# Fitting a nanobody to a tetratricopeptide repeat protein

How can a binder cover exposed aromatic side chains while accommodating the acidic and polar groups among them? That is the problem posed by this largely helical site on a tetratricopeptide repeat protein from Nitrososphaeria.

Target sequence: MGFFDKLKKSVEIKQAQIDSKKNQKVLEKIPKLQKQLEENPKNFDLVYQLYGCYVDLSDSEKKIECLKKMHALKPKDSFPLSQLASIYYSEIQDSEKGKFYQDKANKINSNKFL

Starting nanobody: QVQLQESGGGLVQAGGSLRLSCTYSGQIRFDEFFGWFRQAPGKERETVATINVLGVVTQYADAVKGRFTISRDNAKDTVYLEMNSLKPEDTAVYYCASRRYSPSTTTFTNWGQGTQVTVSS

Folding the sequences together gives this model.
Amino acid sequence: MGFFDKLKKSVEIKQAQIDSKKNQKVLEKIPKLQKQLEENPKNFDLVYQLYGCYVDLSDSEKKIECLKKMHALKPKDSFPLSQLASIYYSEIQDSEKGKFYQDKANKINSNKFL
Amino acid sequence: QVQLQESGGGLVQAGGSLRLSCTYSGQIRFDEFFGWFRQAPGKERETVATINVLGVVTQYADAVKGRFTISRDNAKDTVYLEMNSLKPEDTAVYYCASRRYSPSTTTFTNWGQGTQVTVSS
């Protein structure tokens, strides 16, 4: 098998990975959610669904964008802050920002009664 | 669906300590919360402590603050409740539970069978 045959096969495998079964549903769902958000930009549930898509794709930057929007839409909900803390601690490894968001989440939780 | 199994309950003297374990199985998602709950005879079930899948503690009941610690071990798929300075008032069936995040409710939907904790004076 020659060099050019191996290169062409590598490109074909990469294209098949783009079309892979495990990501196909998520890649189809994202544009639909984005269009719905253009029509309803303050809909928390749509942003939450989009966040779930980016979790499935392991896209840290898009996860952060979604979580910041979720926090802005529901400032008294500690869930987006807890998720941000985890991303900064574990995925980005920025403990200063991790602590910042963890402290904000804890403050919200301490103001709640069960 | 998440399946839960508690263990570690038993009889203990007042002032003693006990550690409960909740082993979970099934598909755990990024938005899963876990909690320990308890129900004493003739009383309604109450929240003891809650923690998210990432190990961030989200709540303790006032009656247990400073005495109980919720934690989790991802390698063992287990949530723990360390109970120190136990009082007879802590006597109850302790339940492990889980729920998915929801912006509109904090109702827990998946429950273990419970484990009895008895604190004698």

Every structure and outcome here comes from computation, and none from experiment. Residues are numbered sequentially along each chain, without an antibody numbering scheme. Each round makes substitutions in the incumbent, the best design so far.

## CDR3 and the start of CDR2

True or false: would Y101V boost affinity? False; predicted affinity falls steeply, and the starting design stays. The binder's Tyr101, in CDR3, rests against target Phe44, Tyr48, Asp77 and Phe79 and hydrogen-bonds to Asp77. The variant has no reliable pose, plausibly because valine offers neither a broad ring nor a hydroxyl.

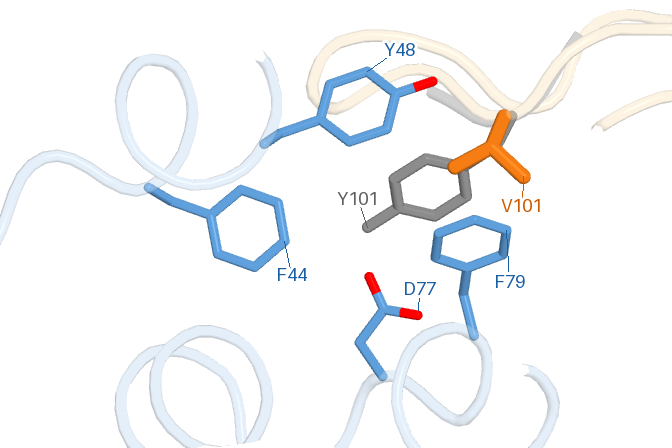
Y101V laid onto the earlier pose, with the old side chain gray, the new one orange, and target Phe44, Tyr48, Asp77 and Phe79 blue. In every panel, a dashed line is a polar contact in that particular model; the text counts only contacts that most of the models share.

How do R29K, N52Q and Y101A together alter the interaction? The predicted interaction is greatly diminished, and the set is dropped. Beforehand, the binder's Arg29 in CDR1 forms a salt bridge with target Asp56, while its Asn52 in CDR2 grazes target Ser82. The variant cannot be placed with confidence. Losing the tyrosine ring is a likely contributor, though this round does not isolate it.

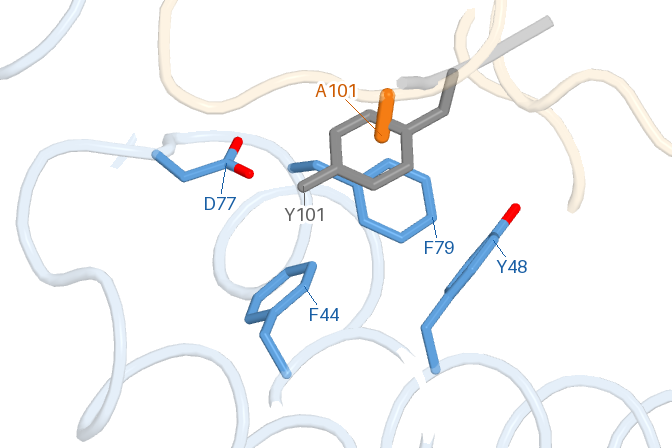
Y101A beside target Phe44, Tyr48, Asp77 and Phe79.

Would swapping the incumbent for the N52W variant improve our hit? Yes, a large predicted improvement, and it becomes the incumbent. Where asparagine hardly reaches the target, tryptophan lies against target Phe79 and Ser82 and hydrogen-bonds to the serine. Its large ring probably fills unused space.

Other contacts shift too. Binder Thr47 meets target Phe113, and binder Val56 gains contact with target Tyr89 and a backbone hydrogen bond to Gln102. Binder Phe33 and Gln59 part from target Phe79 and Leu114, respectively.

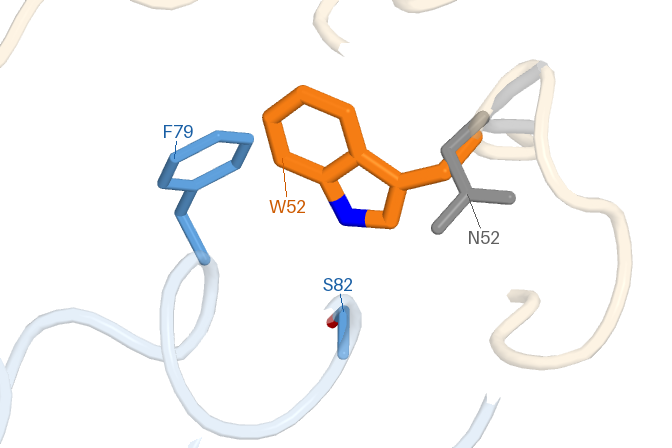
N52W beside target Phe79 and Ser82.

## The aromatic patch and its surroundings

Could F30T, V57N and Q59W cost the binder some grip? Yes, the modelled grip loosens sharply, and none is kept. In the incumbent, Phe30 of CDR1 covers target Tyr48, Tyr51, Gly52, Val55 and Phe79, with a backbone hydrogen bond to Gln83. In CDR2, Val57 touches target Ser82, Gln102 and Ala105, and Gln59 touches target Asn109 and Phe113. No dependable pose emerges, so the loss cannot be divided among the substitutions.

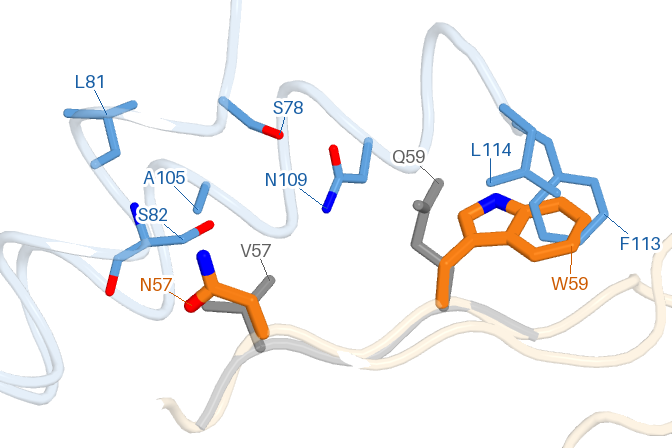
V57N and Q59W laid onto the earlier pose, near target Ser82, Ala105, Asn109 and Phe113.

True or false: would F30K raise affinity? False; computed affinity drops a long way, and the incumbent stands. The variant has no trustworthy placement. A flexible, charged lysine presumably suits the mostly nonpolar patch around target Tyr51 and Val55 poorly.

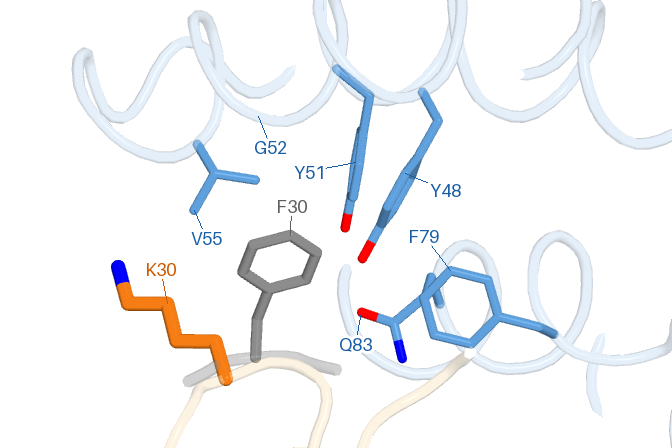
F30K beside target Tyr48, Tyr51, Val55 and Phe79.

How does Y101V alter the interaction now that the binder carries Trp52? The predicted interaction is again greatly diminished, and tyrosine stays. No convincing pose replaces its contacts with the target's aromatic rings and Asp77, suggesting that the gain in CDR2 cannot make up for them.

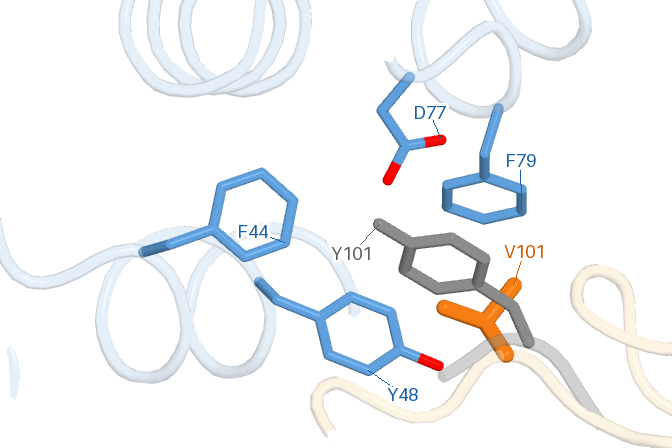
Y101V laid onto the earlier pose, among target Phe44, Tyr48, Asp77 and Phe79.

Would F30T alone improve our hit? No, it is a large predicted setback and is discarded. Threonine merely brushes target Gln83, giving up the patch that phenylalanine covers. Binder Pro103 gains a backbone hydrogen bond to target Lys74, but binder Arg29 loses its salt bridge and framework Ala61 leaves target Phe113. The ring may therefore also help position its neighbours.

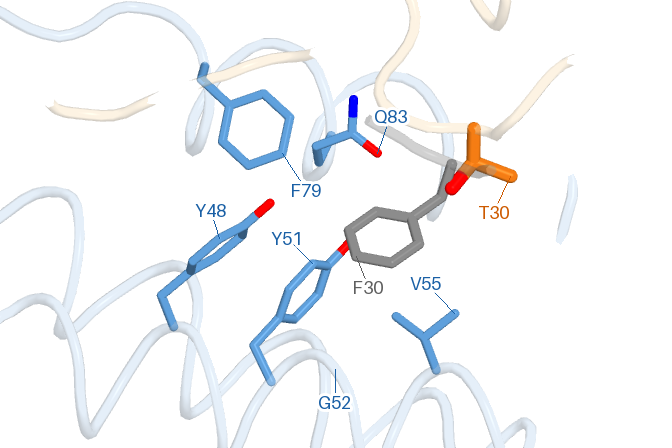
F30T beside target Tyr48, Tyr51, Val55, Phe79 and Gln83.

## CDR2 along the target's helices

Could L54N cost the binder some grip? No, the predicted grip tightens, and Asn54 joins the incumbent. Leucine at this CDR2 position sits against target Ser86, whereas asparagine only skims Gln83 and Ser86. The contacts do not explain the gain, although an amide may suit these polar neighbours better than a hydrocarbon does.

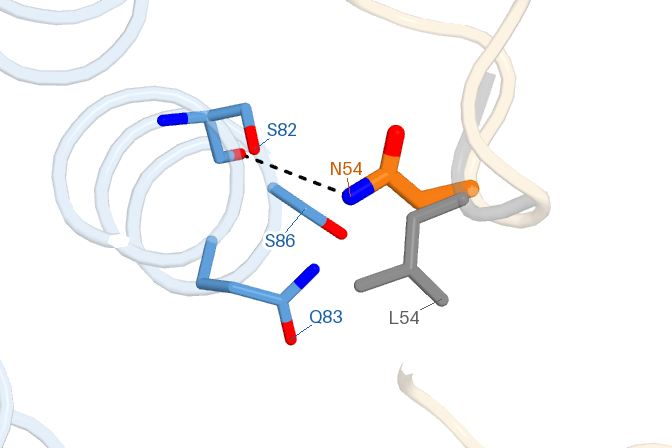
L54N beside target Ser82, Gln83 and Ser86.

True or false: would V56I boost affinity? False; predicted affinity goes down, and the incumbent holds. Binder Val56 contacts target Tyr89 and Gln102, with a backbone hydrogen bond to the latter. Isoleucine keeps Tyr89 and reaches Ser86 but loses Gln102, perhaps because its extra bulk nudges the loop.

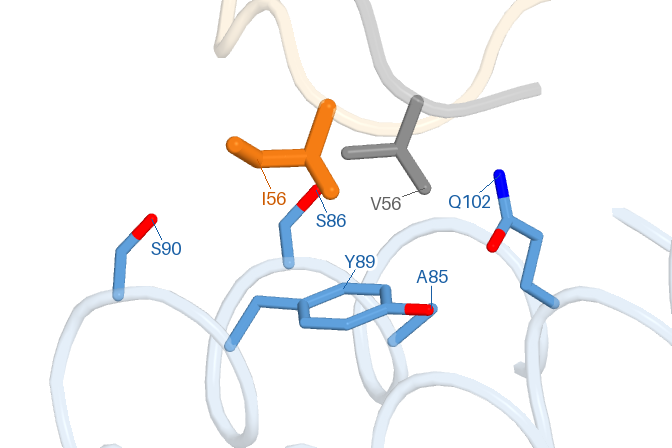
V56I beside target Ser86, Tyr89 and Gln102.

How do F33L, V56I and T58Q together alter the interaction? The modelled interaction is enhanced, and all three are carried forward. In CDR1, Phe33 touches target Leu114, while Leu33 has no lasting contact. Binder Ile56 meets target Ser82, Ser86 and Tyr89, again without Gln102. Binder Thr58 only grazes target Asn106, whereas Gln58 makes a backbone hydrogen bond to target Asn109. Meanwhile, binder Val57 leaves target Ser82 and Ala105.

Since V56I alone is unfavourable, the gain seems to need one or both companions, but neither is isolated.

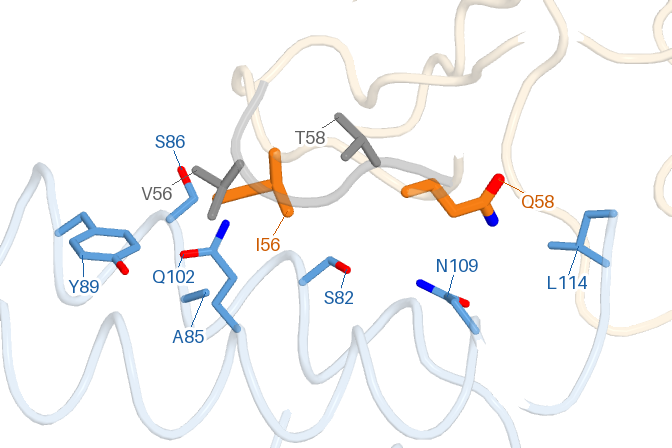
V56I and T58Q near target Ser82, Ser86, Tyr89 and Asn109.

## Where the three loops meet the target

Would a variant with D31L, W52F and N54G improve our hit? No, a large predicted setback leaves the incumbent in place. Binder Asp31 hydrogen-bonds to target Tyr48 and leans on Phe79, which leucine scarcely reaches. At binder position 52, contact moves from target Phe79 to Asn109, and glycine at 54 gives up target Ser86. The binder also loses the links from its Phe30, Ile56 and Gln58 to target Val55, Ser82 and Asn109, respectively, suggesting a broad disturbance.

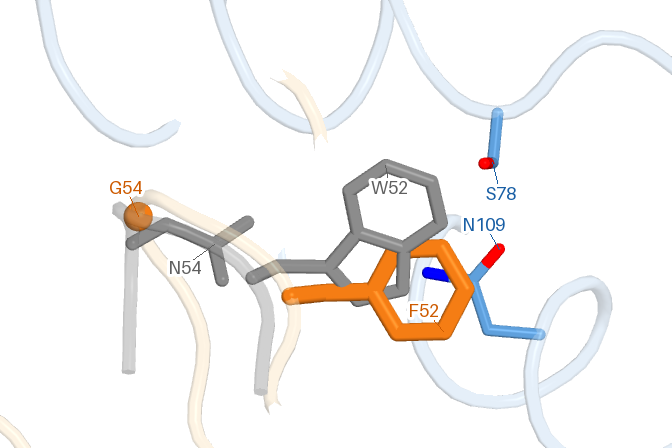
W52F and N54G near target Ser78 and Asn109, with the old binder laid onto the new pose.

Could D31Y, Y101M and P103A cost some grip? Yes, the computed grip loosens greatly, and the set is rejected. Together they replace the binder's hydrogen-bond partners for target Tyr48 and Asp77, plus the CDR3 proline resting on target Phe44 and Lys74. There is no credible pose, and no single substitution can be blamed.

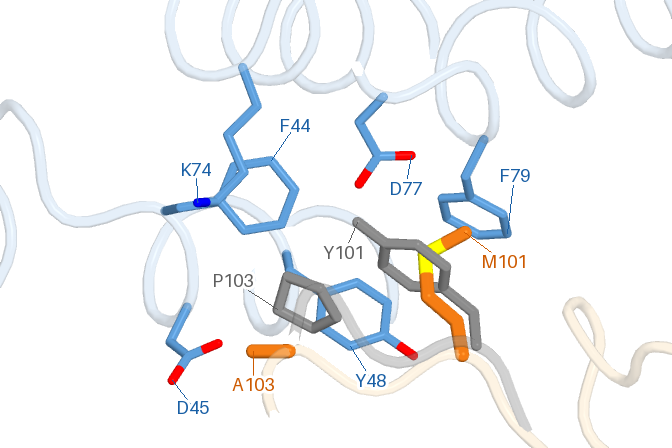
Y101M and P103A laid onto the earlier pose, near target Phe44, Tyr48, Lys74 and Asp77.

True or false: would W52F alone raise affinity? False; predicted affinity falls sharply, so tryptophan stays. Phenylalanine keeps the contact with target Phe79 and adds Ser82, so the contacts do not account for the loss. The size or polar NH of tryptophan's indole may matter.

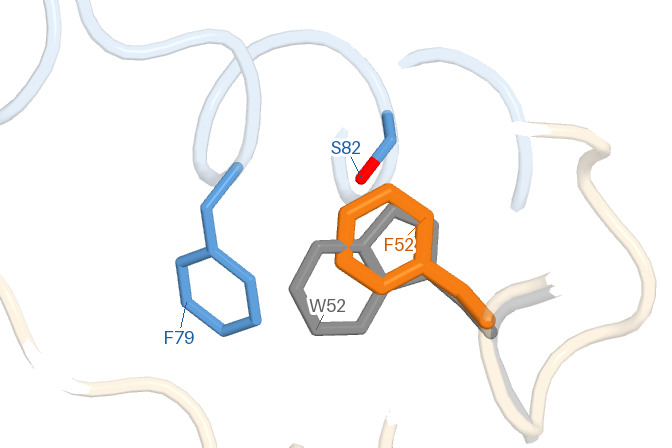
W52F beside target Phe79 and Ser82.

How does F30R alter the interaction? The predicted interaction is diminished, and phenylalanine is retained. Arginine keeps target Val55 but loses Tyr48, Tyr51 and Gly52. It forms a salt bridge with target Asp56 while binder Arg29 loses its own, so one bridge simply replaces another. A new hydrogen bond from binder Asn54 to target Gln83 apparently cannot repay the lost packing.

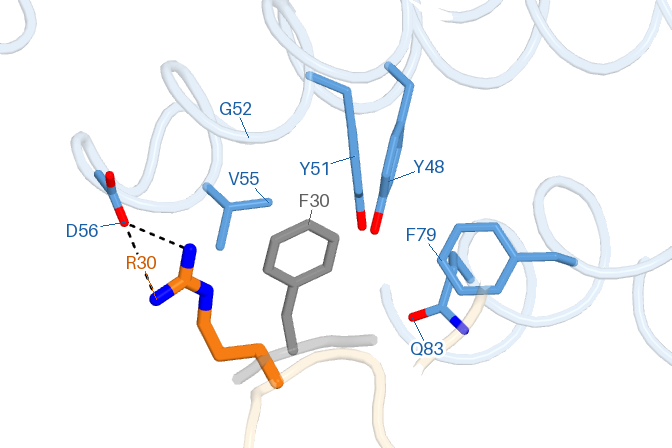
F30R beside target Tyr48, Tyr51, Val55 and Asp56.

Would adopting N54K, Q58E and Y101W improve our hit? No, the model predicts a large setback, and none is adopted. Binder Trp101 keeps tyrosine's partners, Glu58 keeps the backbone hydrogen bond to target Asn109, and Lys54 trades target Ser86 for a backbone hydrogen bond to Gln83. The pose shifts: binder Ile56 gains target Gln102 and a backbone hydrogen bond to Ser82, while binder Pro103 leaves target Phe44. These contacts offer no clear cause for so large a loss.

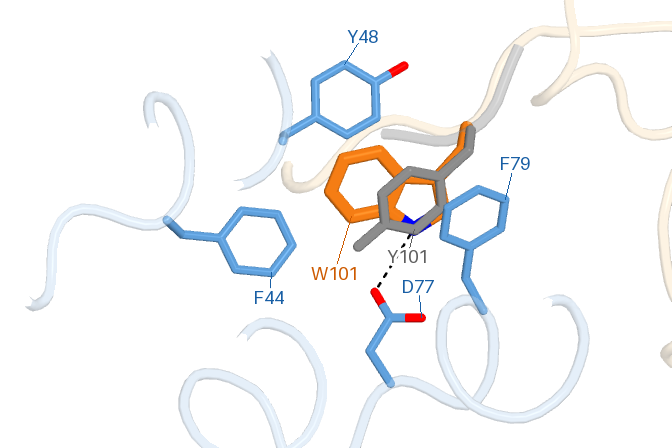
Y101W among target Phe44, Tyr48, Asp77 and Phe79.

Could D31L, W52F and Q58T cost some grip? Yes, the predicted grip loosens greatly, and the incumbent remains. Binder Leu31 and Thr58 make no stable contact, forfeiting hydrogen bonds to target Tyr48 and Asn109. Binder Phe52 meets target Ser82 and Asn109 instead of Phe79, and binder Ile56 leaves Ser82. New contacts from binder Tyr101 and Pro103 to target Tyr48 do not compensate. W52F is very costly alone, so the others' share is uncertain.

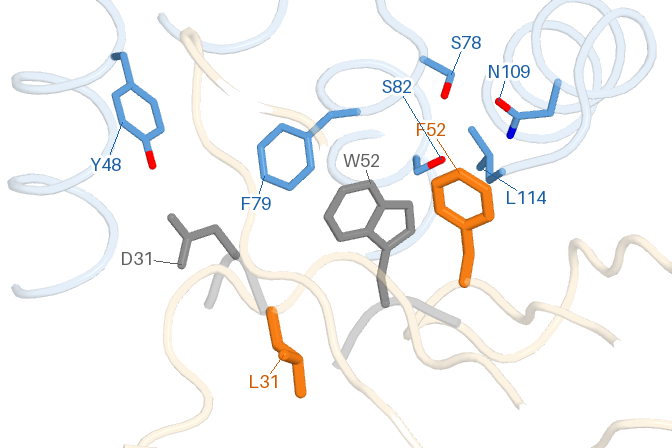
W52F and D31L near target Tyr48, Phe79, Ser82 and Asn109.

## The whole interface

The best design carries F33L, N52W, L54N, V56I and T58Q. It is predicted to bind far better than the start, with a confidently modelled interface.

Final nanobody: QVQLQESGGGLVQAGGSLRLSCTYSGQIRFDELFGWFRQAPGKERETVATIWVNGIVQQYADAVKGRFTISRDNAKDTVYLEMNSLKPEDTAVYYCASRRYSPSTTTFTNWGQGTQVTVSS

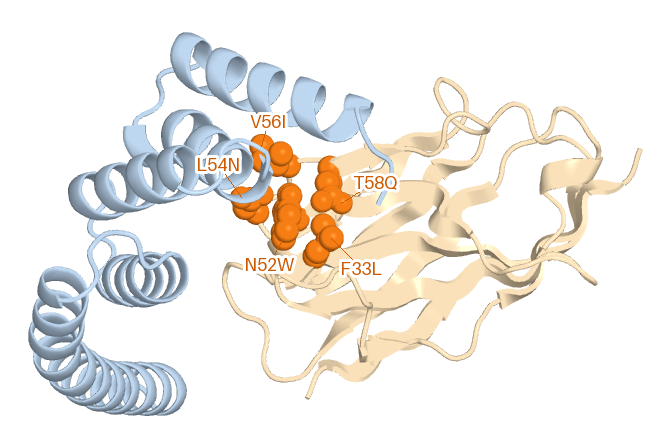
The final complex, with the target pale blue, the binder pale orange, and side chains that differ from the start as orange spheres.

The predictions favor an aromatic anchor in each binder loop: Phe30 over target Tyr51 and Val55, Trp52 against target Phe79, and Tyr101 among the target's rings, hydrogen-bonded to Asp77. Around them, binder Arg29 pairs with target Asp56, binder Asp31 bonds to target Tyr48, and binder Pro103 meets target Phe44 and Lys74, though none of these three is tested alone. In CDR2, the models prefer polar asparagine to leucine at 54, and favor Ile56 only in the combination with Leu33 and Gln58.

They disfavor small or positively charged replacements at binder position 30, a smaller ring at 52, and a short aliphatic side chain at 101.